# Designing an antibody Fv against a Persephonella thioredoxin domain-containing protein

Target sequence: MVNVNKVVIELLYKNGCPACIDIIEMVKSILAELGDYSDSIDFVTLDLFKDNERVVELGMYKCPSLAINGTVHYVGTKPTKEELKNLIVCELSKLLDIKAENR

Starting Fv, numbered sequentially along each chain: VH: QVQLQQSGAELMKPGASVKISCKATGYDVAEKFVAWVKQRPGHGLEWIGEIIAAFGVTNYNEKFKGKATFTADTSSNTAYMQLSSLTSEDSAVYYCARMRRALLKMDYWGQGTTLTVSS VL: DIQMTQTTSSLSASLGDRVTISCRASQDISNALNWYQQKPDGTVKLLIYYASKLGSGVPSRFSGSGSGTDYSLTISNLEQEDIATYFCQQAYKLPFTFGGGTKLEIK

In silico complex, binder last:
């Protein structure tokens, strides 16, 4: 279920959620640190009602919830920036390994 | 051809620090995890930790935190491990290896660097 | 930490023999198990990854099997160049850990 083109970060977002705002700023900061490699990363916010099918599919039942490549790592909590960057980099490293093997 | 070339043997006194190099050819060292492994008779092989320099991420085995420090110089395509406050227990052969995370393997290893710490 | 056990520390066999080296993990590692060969000069080479997949340039006389906690490396048609120490290693979770090694000698 690995997306061979992108690392996909999905955040269940709700207006008025301070933790959701904090996570968005963490992701922006991490993407800035990753430079051109951030071109391999998609960051998507999900709305409980507009994106209900995807939210249910992932098992995201509280804001904030955060998934990376379809695996939910946080439900109703937020990571530290260090934790989040490590998760993103692991998936990015896998993607780059797959691309190198296919050359 | 992928190769990892390590720096030569070191003879050190207790309390000193040493820096072991691991130069990669055939790929960009910054874009793969570089693992570091200790081999000491009677203790087998021990994973010290890893670095992926392009992303500024390091993971240390808890046993080696405060002992080992990983860095890399992307312009020279070289990874480094520094060992501090040397004791006789640091006498070992040290390897670097390329870690392929998607494939869960260390597919290329350096030739090893022998460190001897003696009074 | 996941403990990796190779109960046989040394093994002696004749050229042409089939030998099997065992490795046990202290918990299920879901086939995240590698085998490495260390020659007497210290050179280390990946033989098998993900329990059964052959490393690049590795002769087909090497094979890996097993699942869960129990894994094996098999060398068929033993050759002189196979004199080495063989290590298993789990790649399931950090810190990665190695078995104690099995030294293979030719009679």
């Amino acid at each position: 279920m690995v997306n061979v083109n992108k690392v996909v970060i999905e955040l269940l977002y709700k207006n008025g959620c301070p933790a959701c705002i904090d996570i968005i700023e963490m992701v922006k900061s991490i993407l800035a640190e990753l430079g051109d490699y951030s071109d391999s990363i998609d960051f998507v916010t999900l709305d409980l009602f507009k994106d209900n099918e995807r939210v249910v599919e992932l098992g995201m039942y509280k804001c904030p919830s955060l998934a990376i490549n379809g695996t939910v790592h946080y439900v109703g909590t937020k990571p530290t920036k260090e934790e989040l960057k490590n998760l993103i980099v692991c998936e990015l490293s896998k993607l780059l390994d797959i691309k190198a093997e296919n050359r | 051809q992928v190769q990892l070339q390590q720096s030569g043997a070191e003879l050190m006194k207790p309390g000193a620090s040493v820096k072991i190099s691991c130069k990669a050819t055939g790929y960009d060292v910054a874009e793969k995890f570089v693992a570091w492994v200790k081999q000491r008779p009677g203790h087998g092989l021990e994973w010290i930790g890893e670095i992926i320099a392009a992303f500024g991420v390091t993971n240390y085995n808890e046993k080696f935190k405060g002992k080992a420090t990983f860095t890399a110089d992307t312009s020279s395509n070289t990874a480094y491990m520094q060992l501090s406050s040397l004791t006789s227990e640091d006498s070992a052969v040290y390897y670097c290896a390329r870690m392929r995370r998607a494939l869960l393997k260390m597919d290329y290893w350096g030739q090893g660097t022998t460190l001897t710490v003696s009074s | 930490d996941i403990q990796m056990t190779q109960t046989t520390s040394s093994l002696s066999a004749s050229l042409g023999d089939r030998v099997t080296i065992s490795c046990r993990a202290s918990q299920d590692i879901s086939n995240a198990l590698n085998w490495y060969q260390q020659k007497p000069d210290g050179t280390v080479k990946l033989l098998i990854y993900y329990a059964s997949k052959l490393g690049s340039g590795v002769p087909s006389r090497f094979s890996g099997s097993g699942s869960g906690t129990d894994y094996s490396l098999t060398i068929s048609n033993l050759e002189q160049e196979d004199i080495a120490t063989y290590f298993c290693q789990q790649a399931y979770k950090l810190p990665f850990t190695f078995g104690g090694g099995t030294k293979l000698e030719i009679k």

Every structure and outcome here comes from computational prediction, and none of the binding has been measured.

## Design 1

What happens when VH K32R swaps one positive side chain for another in CDR-H1?

Prediction: Binding improves greatly. The starting Fv has no dependable placement, but now R32 forms a salt bridge with target D97, hydrogen-bonds to the backbone of L96 and rests against both. Arginine's broad guanidinium group probably bridges these partners better than lysine's single amine. This becomes the parent sequence.

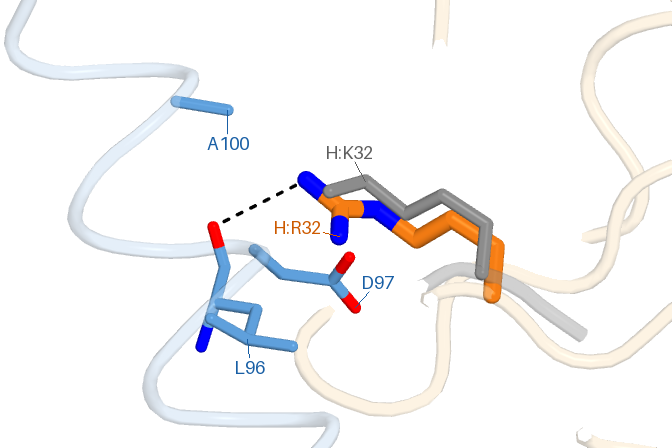
VH K32R beside target L96, D97 and A100, with the old side chain gray, the new one orange and target residues blue. These views use one predicted model apiece and draw its polar contacts as dashes; the description keeps to bonds found in a majority of the models.

## Design 2

How does the Fv respond to VH E31V with R101V?

Prediction: The pair impairs binding severely, leaving no reliable pose. In the parent sequence, E31 hydrogen-bonds to target Y37 and lies against Y37 and L96, which valine's short, nonpolar side chain is unlikely to reproduce. VH R101 bonds to target D97 through its backbone, so its share is less clear. Neither replacement is kept.

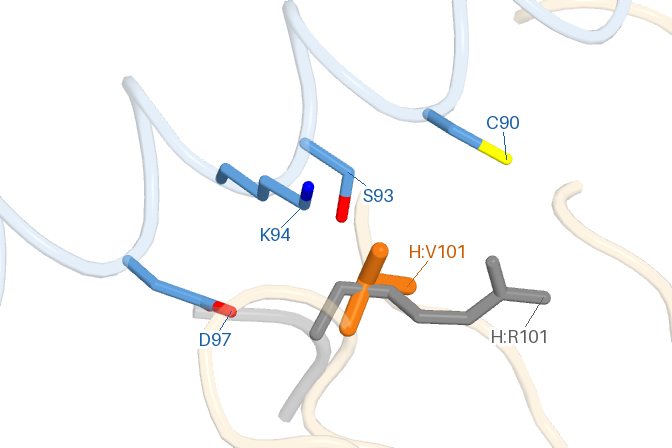
VH R101V with target C90, S93, K94 and D97.

## Design 3

What follows from VH E31Q together with R32K?

Prediction: Binding is much impaired, and the placement becomes uncertain. Glutamine removes the charge beside target Y37, while lysine replaces the arginine holding L96 and D97. Design 1 makes the lysine a likely culprit, though glutamine may contribute. The parent sequence stands.

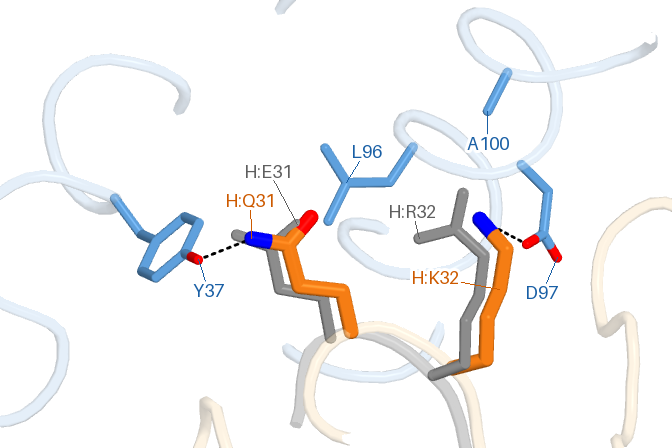
VH R32K and E31Q with target Y37, L96, D97 and A100.

## Design 4

What does VH N59L do in CDR-H2?

Prediction: This replacement alone greatly impairs binding, and no convincing pose remains. N59 hydrogen-bonds to target N86. Leucine is similar in size but lacks the amide, suggesting that this polar pairing matters. N59 stays.

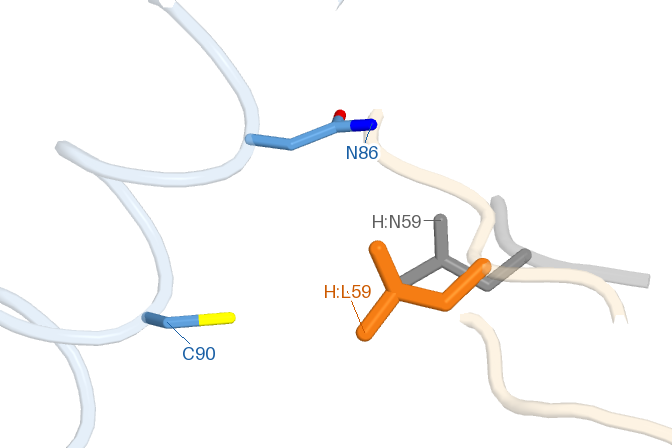
VH N59L with target N86 and C90.

## Design 5

How do VH R32N and N59K fare together?

Prediction: They impair binding heavily, and the Fv has no settled position. Asparagine cannot form the salt bridge to target D97, and lysine, although polar, may be too long to copy the bond to N86. Either could be responsible, and both are dropped.

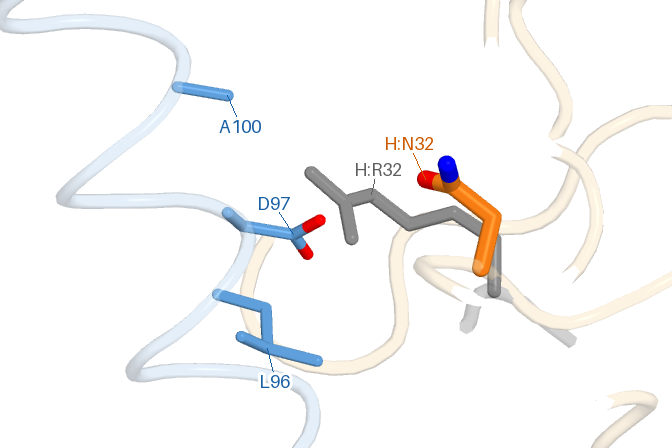
VH R32N, laid onto the earlier design's pose, with target L96, D97 and A100.

## Design 6

What comes of VH I52Q with F55V?

Prediction: Binding suffers badly, with no trustworthy pose. VH F55 nestles among target L34, Y37, V89, L92 and L96, and its backbone bonds to K85. Valine is probably too small for this hydrophobic patch, while glutamine adds polarity where I52 grazes target V89 and S93. The parent sequence is unchanged.

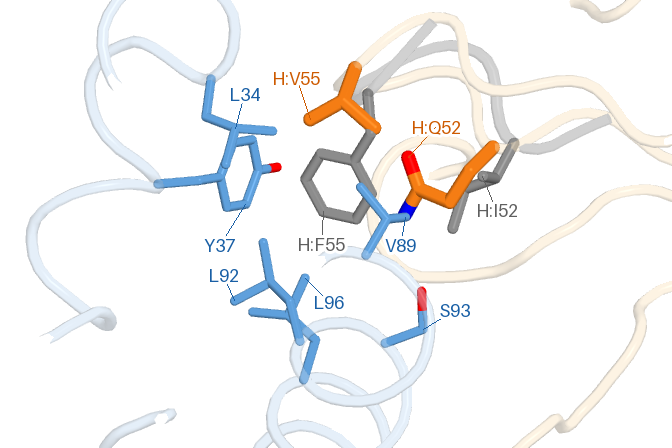
VH F55V and I52Q with target L34, Y37, V89, L92, S93 and L96.

## Design 7

What is the effect of VH E31L with R101A?

Prediction: Binding is again greatly impaired and the pose unresolved. Leucine cannot hydrogen-bond to target Y37. Alanine could in principle keep the backbone bond to D97, but removes most of a long side chain. The effects cannot be separated, and the pair is discarded.

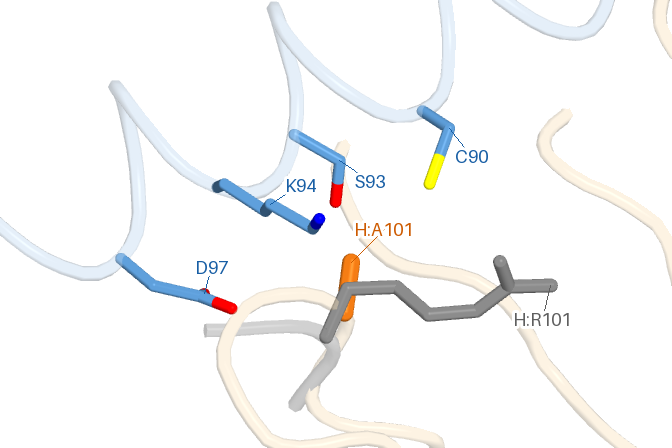
VH R101A with target C90, S93, K94 and D97.

## Design 8

What happens when VH I52L exchanges one isomer for another?

Prediction: It impairs binding sharply, leaving the placement in doubt. I52 only brushes target V89 and S93, so its contacts do not explain this. Its branching may help shape the loop that carries F55. Isoleucine is retained.

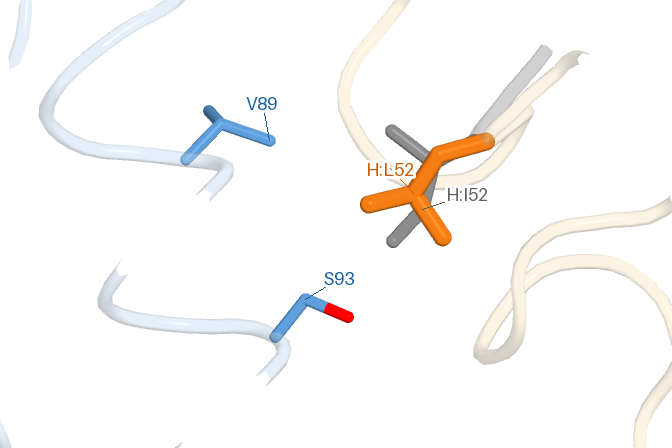
VH I52L with target V89 and S93.

## Design 9

What does removing two CDR-H3 charges, through VH R100L and D107N, do?

Prediction: Binding is about the same. Leucine gives up salt bridges to target D97 and E101 but still rests on D97, and position 107 has no lasting target contact either way. Those bridges appear dispensable in this combination. The parent sequence stays.

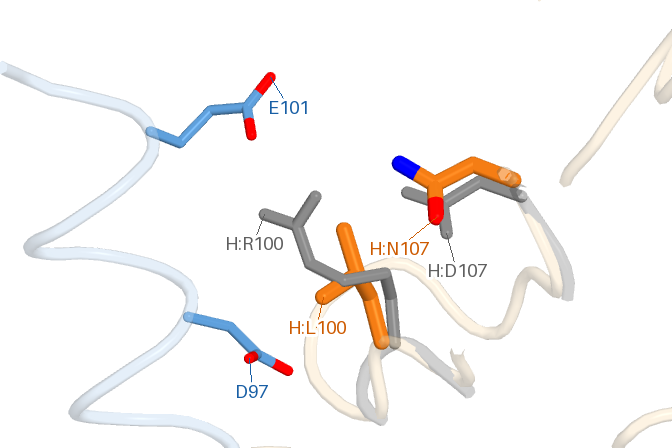
VH R100L and D107N with target D97 and E101.

## Design 10

How does the interface take VH F33W with R100N?

Prediction: Binding improves greatly. F33 lay only against target S93, whereas the larger tryptophan also reaches V89 and hydrogen-bonds to S93, presumably through its ring NH. N100 stays against target D97 and trades the salt bridges for a hydrogen bond to E101.

There are apparent costs: VH R32 loses its contacts with L96 and its packing on D97, and VH D107 sits near the like charge of E101. Neither replacement can take sole credit, and both enter the parent sequence.

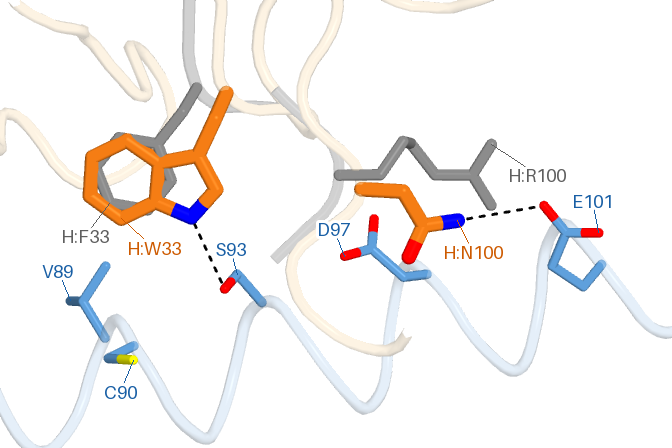
VH F33W and R100N with target V89, C90, S93, D97 and E101.

## Design 11

What results from VH E31Q with F55Y?

Prediction: Together they impair binding greatly, although most contacts survive. Q31 keeps the hydrogen bond to target Y37 but no longer packs against it, and Y55 loses L96. A neutral amide may bond more weakly, or the added hydroxyl may suit the hydrophobic patch poorly. Neither is adopted.

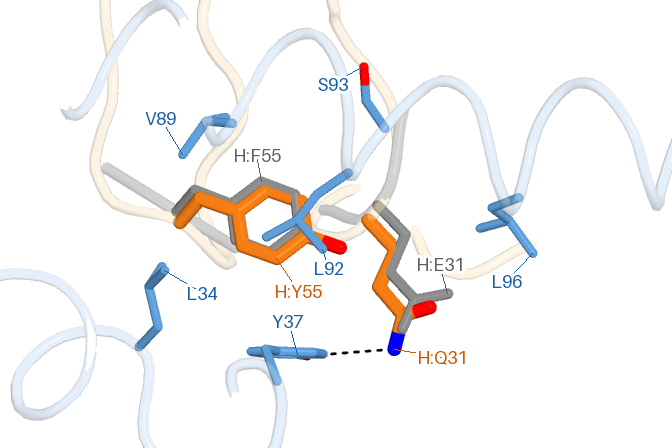
VH F55Y and E31Q with target L34, Y37, V89, L92, S93 and L96.

## Design 12

Where do VH E31D and W33G leave the Fv?

Prediction: Binding is severely impaired, and no pose is credible. Aspartate keeps the charge but may fall short of target Y37, while glycine removes the whole ring that covers V89 and S93. The parent sequence is retained.

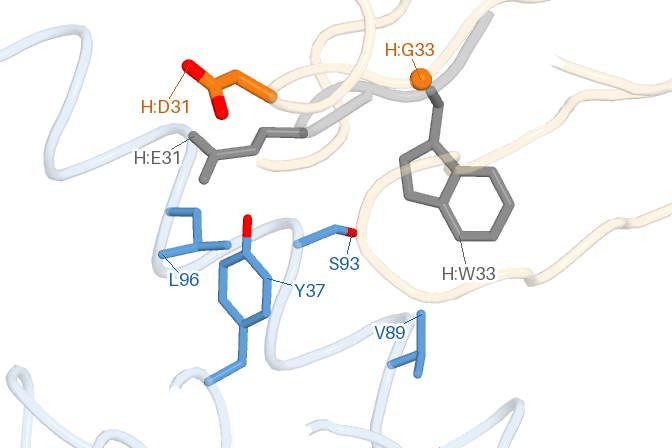
VH E31D and W33G with target Y37, V89, S93 and L96.

## Design 13

What does VH E31G do by itself?

Prediction: It plainly impairs binding, though the pose survives. Glycine loses the hydrogen bond and packing with target Y37 and scarcely reaches L96. This isolates a contribution from E31, and hints that the steeper losses in paired designs also involve the partner replacement or a poorly fitting substitute. E31 stays.

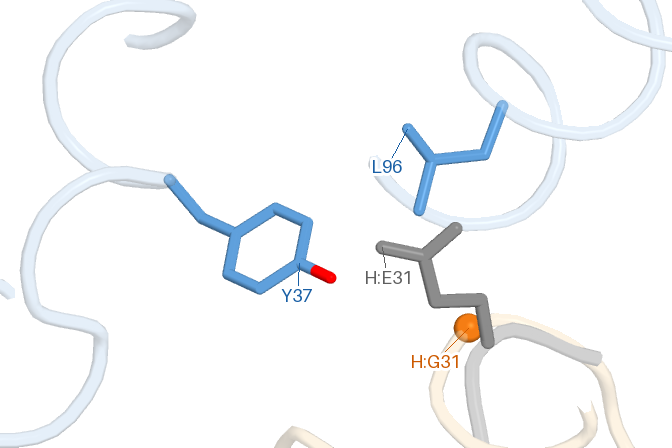
VH E31G with target Y37 and L96.

## Design 14

How does VH M99F combined with VL A32V fare?

Prediction: The combination improves binding. Like methionine, F99 only skims target D97, and VL position 32 has no steady contact before or after. Elsewhere, VH R101 gains packing on target K94 while VH L103 loses it on E101. The direct contacts do not explain the gain, which may come from bulkier residues repositioning CDR-H3. Both join the parent sequence.

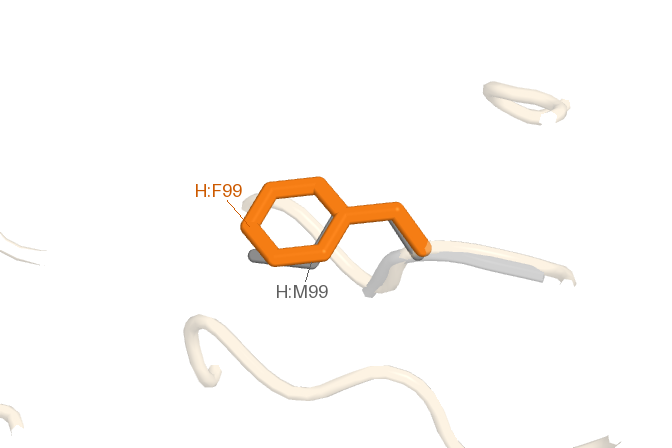
VH M99F, with no target residue close enough to be drawn.

## Design 15

What changes with VH D28N and G56S?

Prediction: Binding is essentially unchanged. Position 28 stays clear of the target, serine makes glancing contact with target K85, and VH E31 loses its packing on L96. These peripheral replacements seem tolerated but are not carried forward.

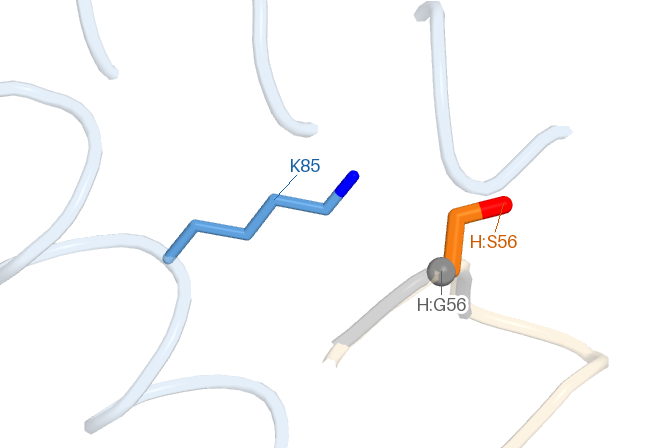
VH G56S with target K85.

## Design 16

What is the result of VH N100I?

Prediction: Binding holds roughly level. Isoleucine still lies against target D97 but loses the hydrogen bond to E101. Possibly in compensation, VH V57 packs on target N86, VH A102 packs on D97, and VH D107 no longer sits near E101. The parent sequence keeps N100.

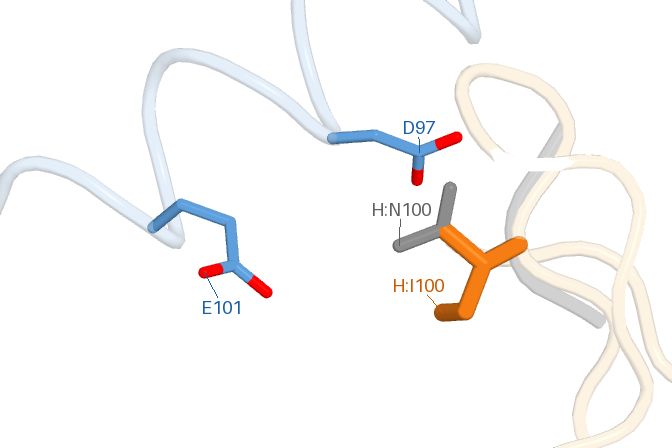
VH N100I with target D97 and E101.

## Design 17

How do VH R32D and I52M affect the complex?

Prediction: They greatly impair binding, and the placement is no longer reliable. In the current parent sequence, R32 packs on target D97 and forms a salt bridge with it, so aspartate would turn attraction into repulsion. Methionine also alters the sensitive position beside target V89 and S93. Both are set aside.

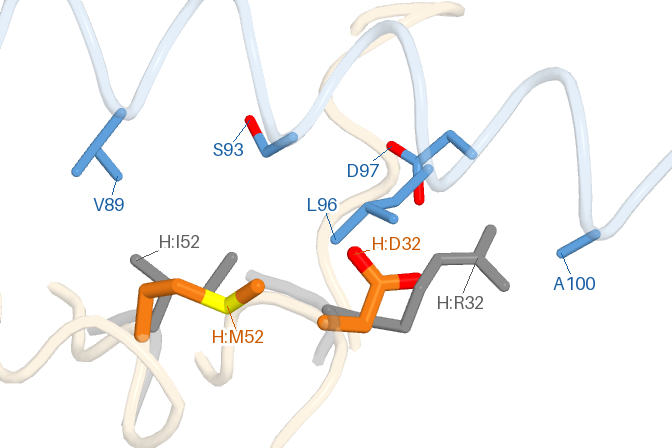
VH R32D and I52M with target V89, S93, L96, D97 and A100.

## Design 18

What happens with VH E31V and F55I?

Prediction: Binding is heavily impaired, with no dependable pose. Valine cannot hydrogen-bond to target Y37, and isoleucine, though hydrophobic, probably cannot span the patch from L34 to L96 as a flat ring does. The parent sequence stands.

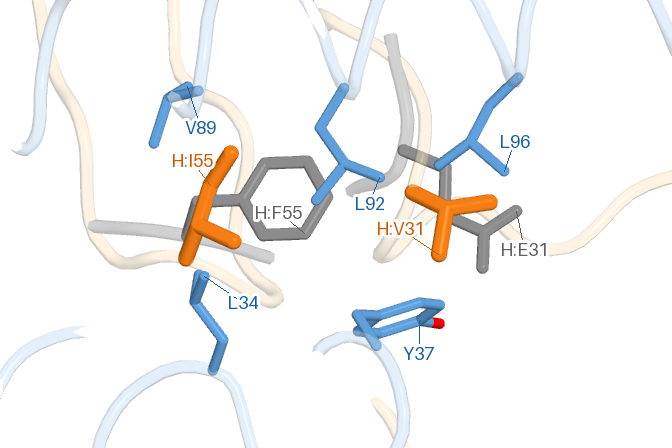
VH F55I and E31V with target L34, Y37, V89, L92 and L96.

## The resulting Fv and what the target wants

Design 14 is the best overall, carrying VH K32R, F33W, M99F and R100N with VL A32V. It has a confidently modelled interface and is predicted to bind far better than the starting Fv.

Final sequence: VH: QVQLQQSGAELMKPGASVKISCKATGYDVAERWVAWVKQRPGHGLEWIGEIIAAFGVTNYNEKFKGKATFTADTSSNTAYMQLSSLTSEDSAVYYCARFNRALLKMDYWGQGTTLTVSS VL: DIQMTQTTSSLSASLGDRVTISCRASQDISNVLNWYQQKPDGTVKLLIYYASKLGSGVPSRFSGSGSGTDYSLTISNLEQEDIATYFCQQAYKLPFTFGGGTKLEIK

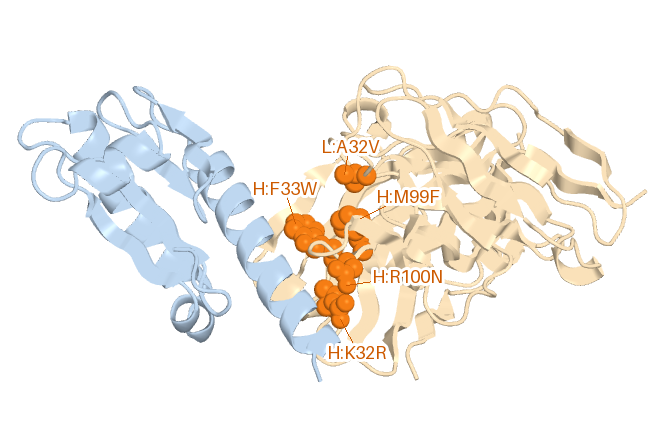
The final complex, with the target pale blue, the Fv pale orange and side chains that differ from the start as orange spheres.

The predictions favor a VH-led interface on the target's helices. Its hydrophobic center is VH F55, set among target L34, Y37, V89, L92 and L96 and flanked by VH A54 and V57. Around it they favor glutamate at VH 31 for target Y37, arginine at VH 32 for D97, tryptophan at VH 33 for V89 and S93, and a short amide at VH 59 for N86. Isoleucine is preferred at VH 52 despite its slight contact.

In CDR-H3, the backbones of R101 and A102 bond to target D97, while these residues pack along C90, K94 and I98. VH 100 appears permissive, accepting polar or hydrophobic side chains, and VH F99 with VL V32 is favored as a pair.

The predictions argue against stripping the side chain from VH 31, exchanging arginine at VH 32 even for lysine, and placing leucine at VH 52 or 59. Replacing F55 or R101, or shrinking W33, also looks risky, although those changes appear only alongside other replacements.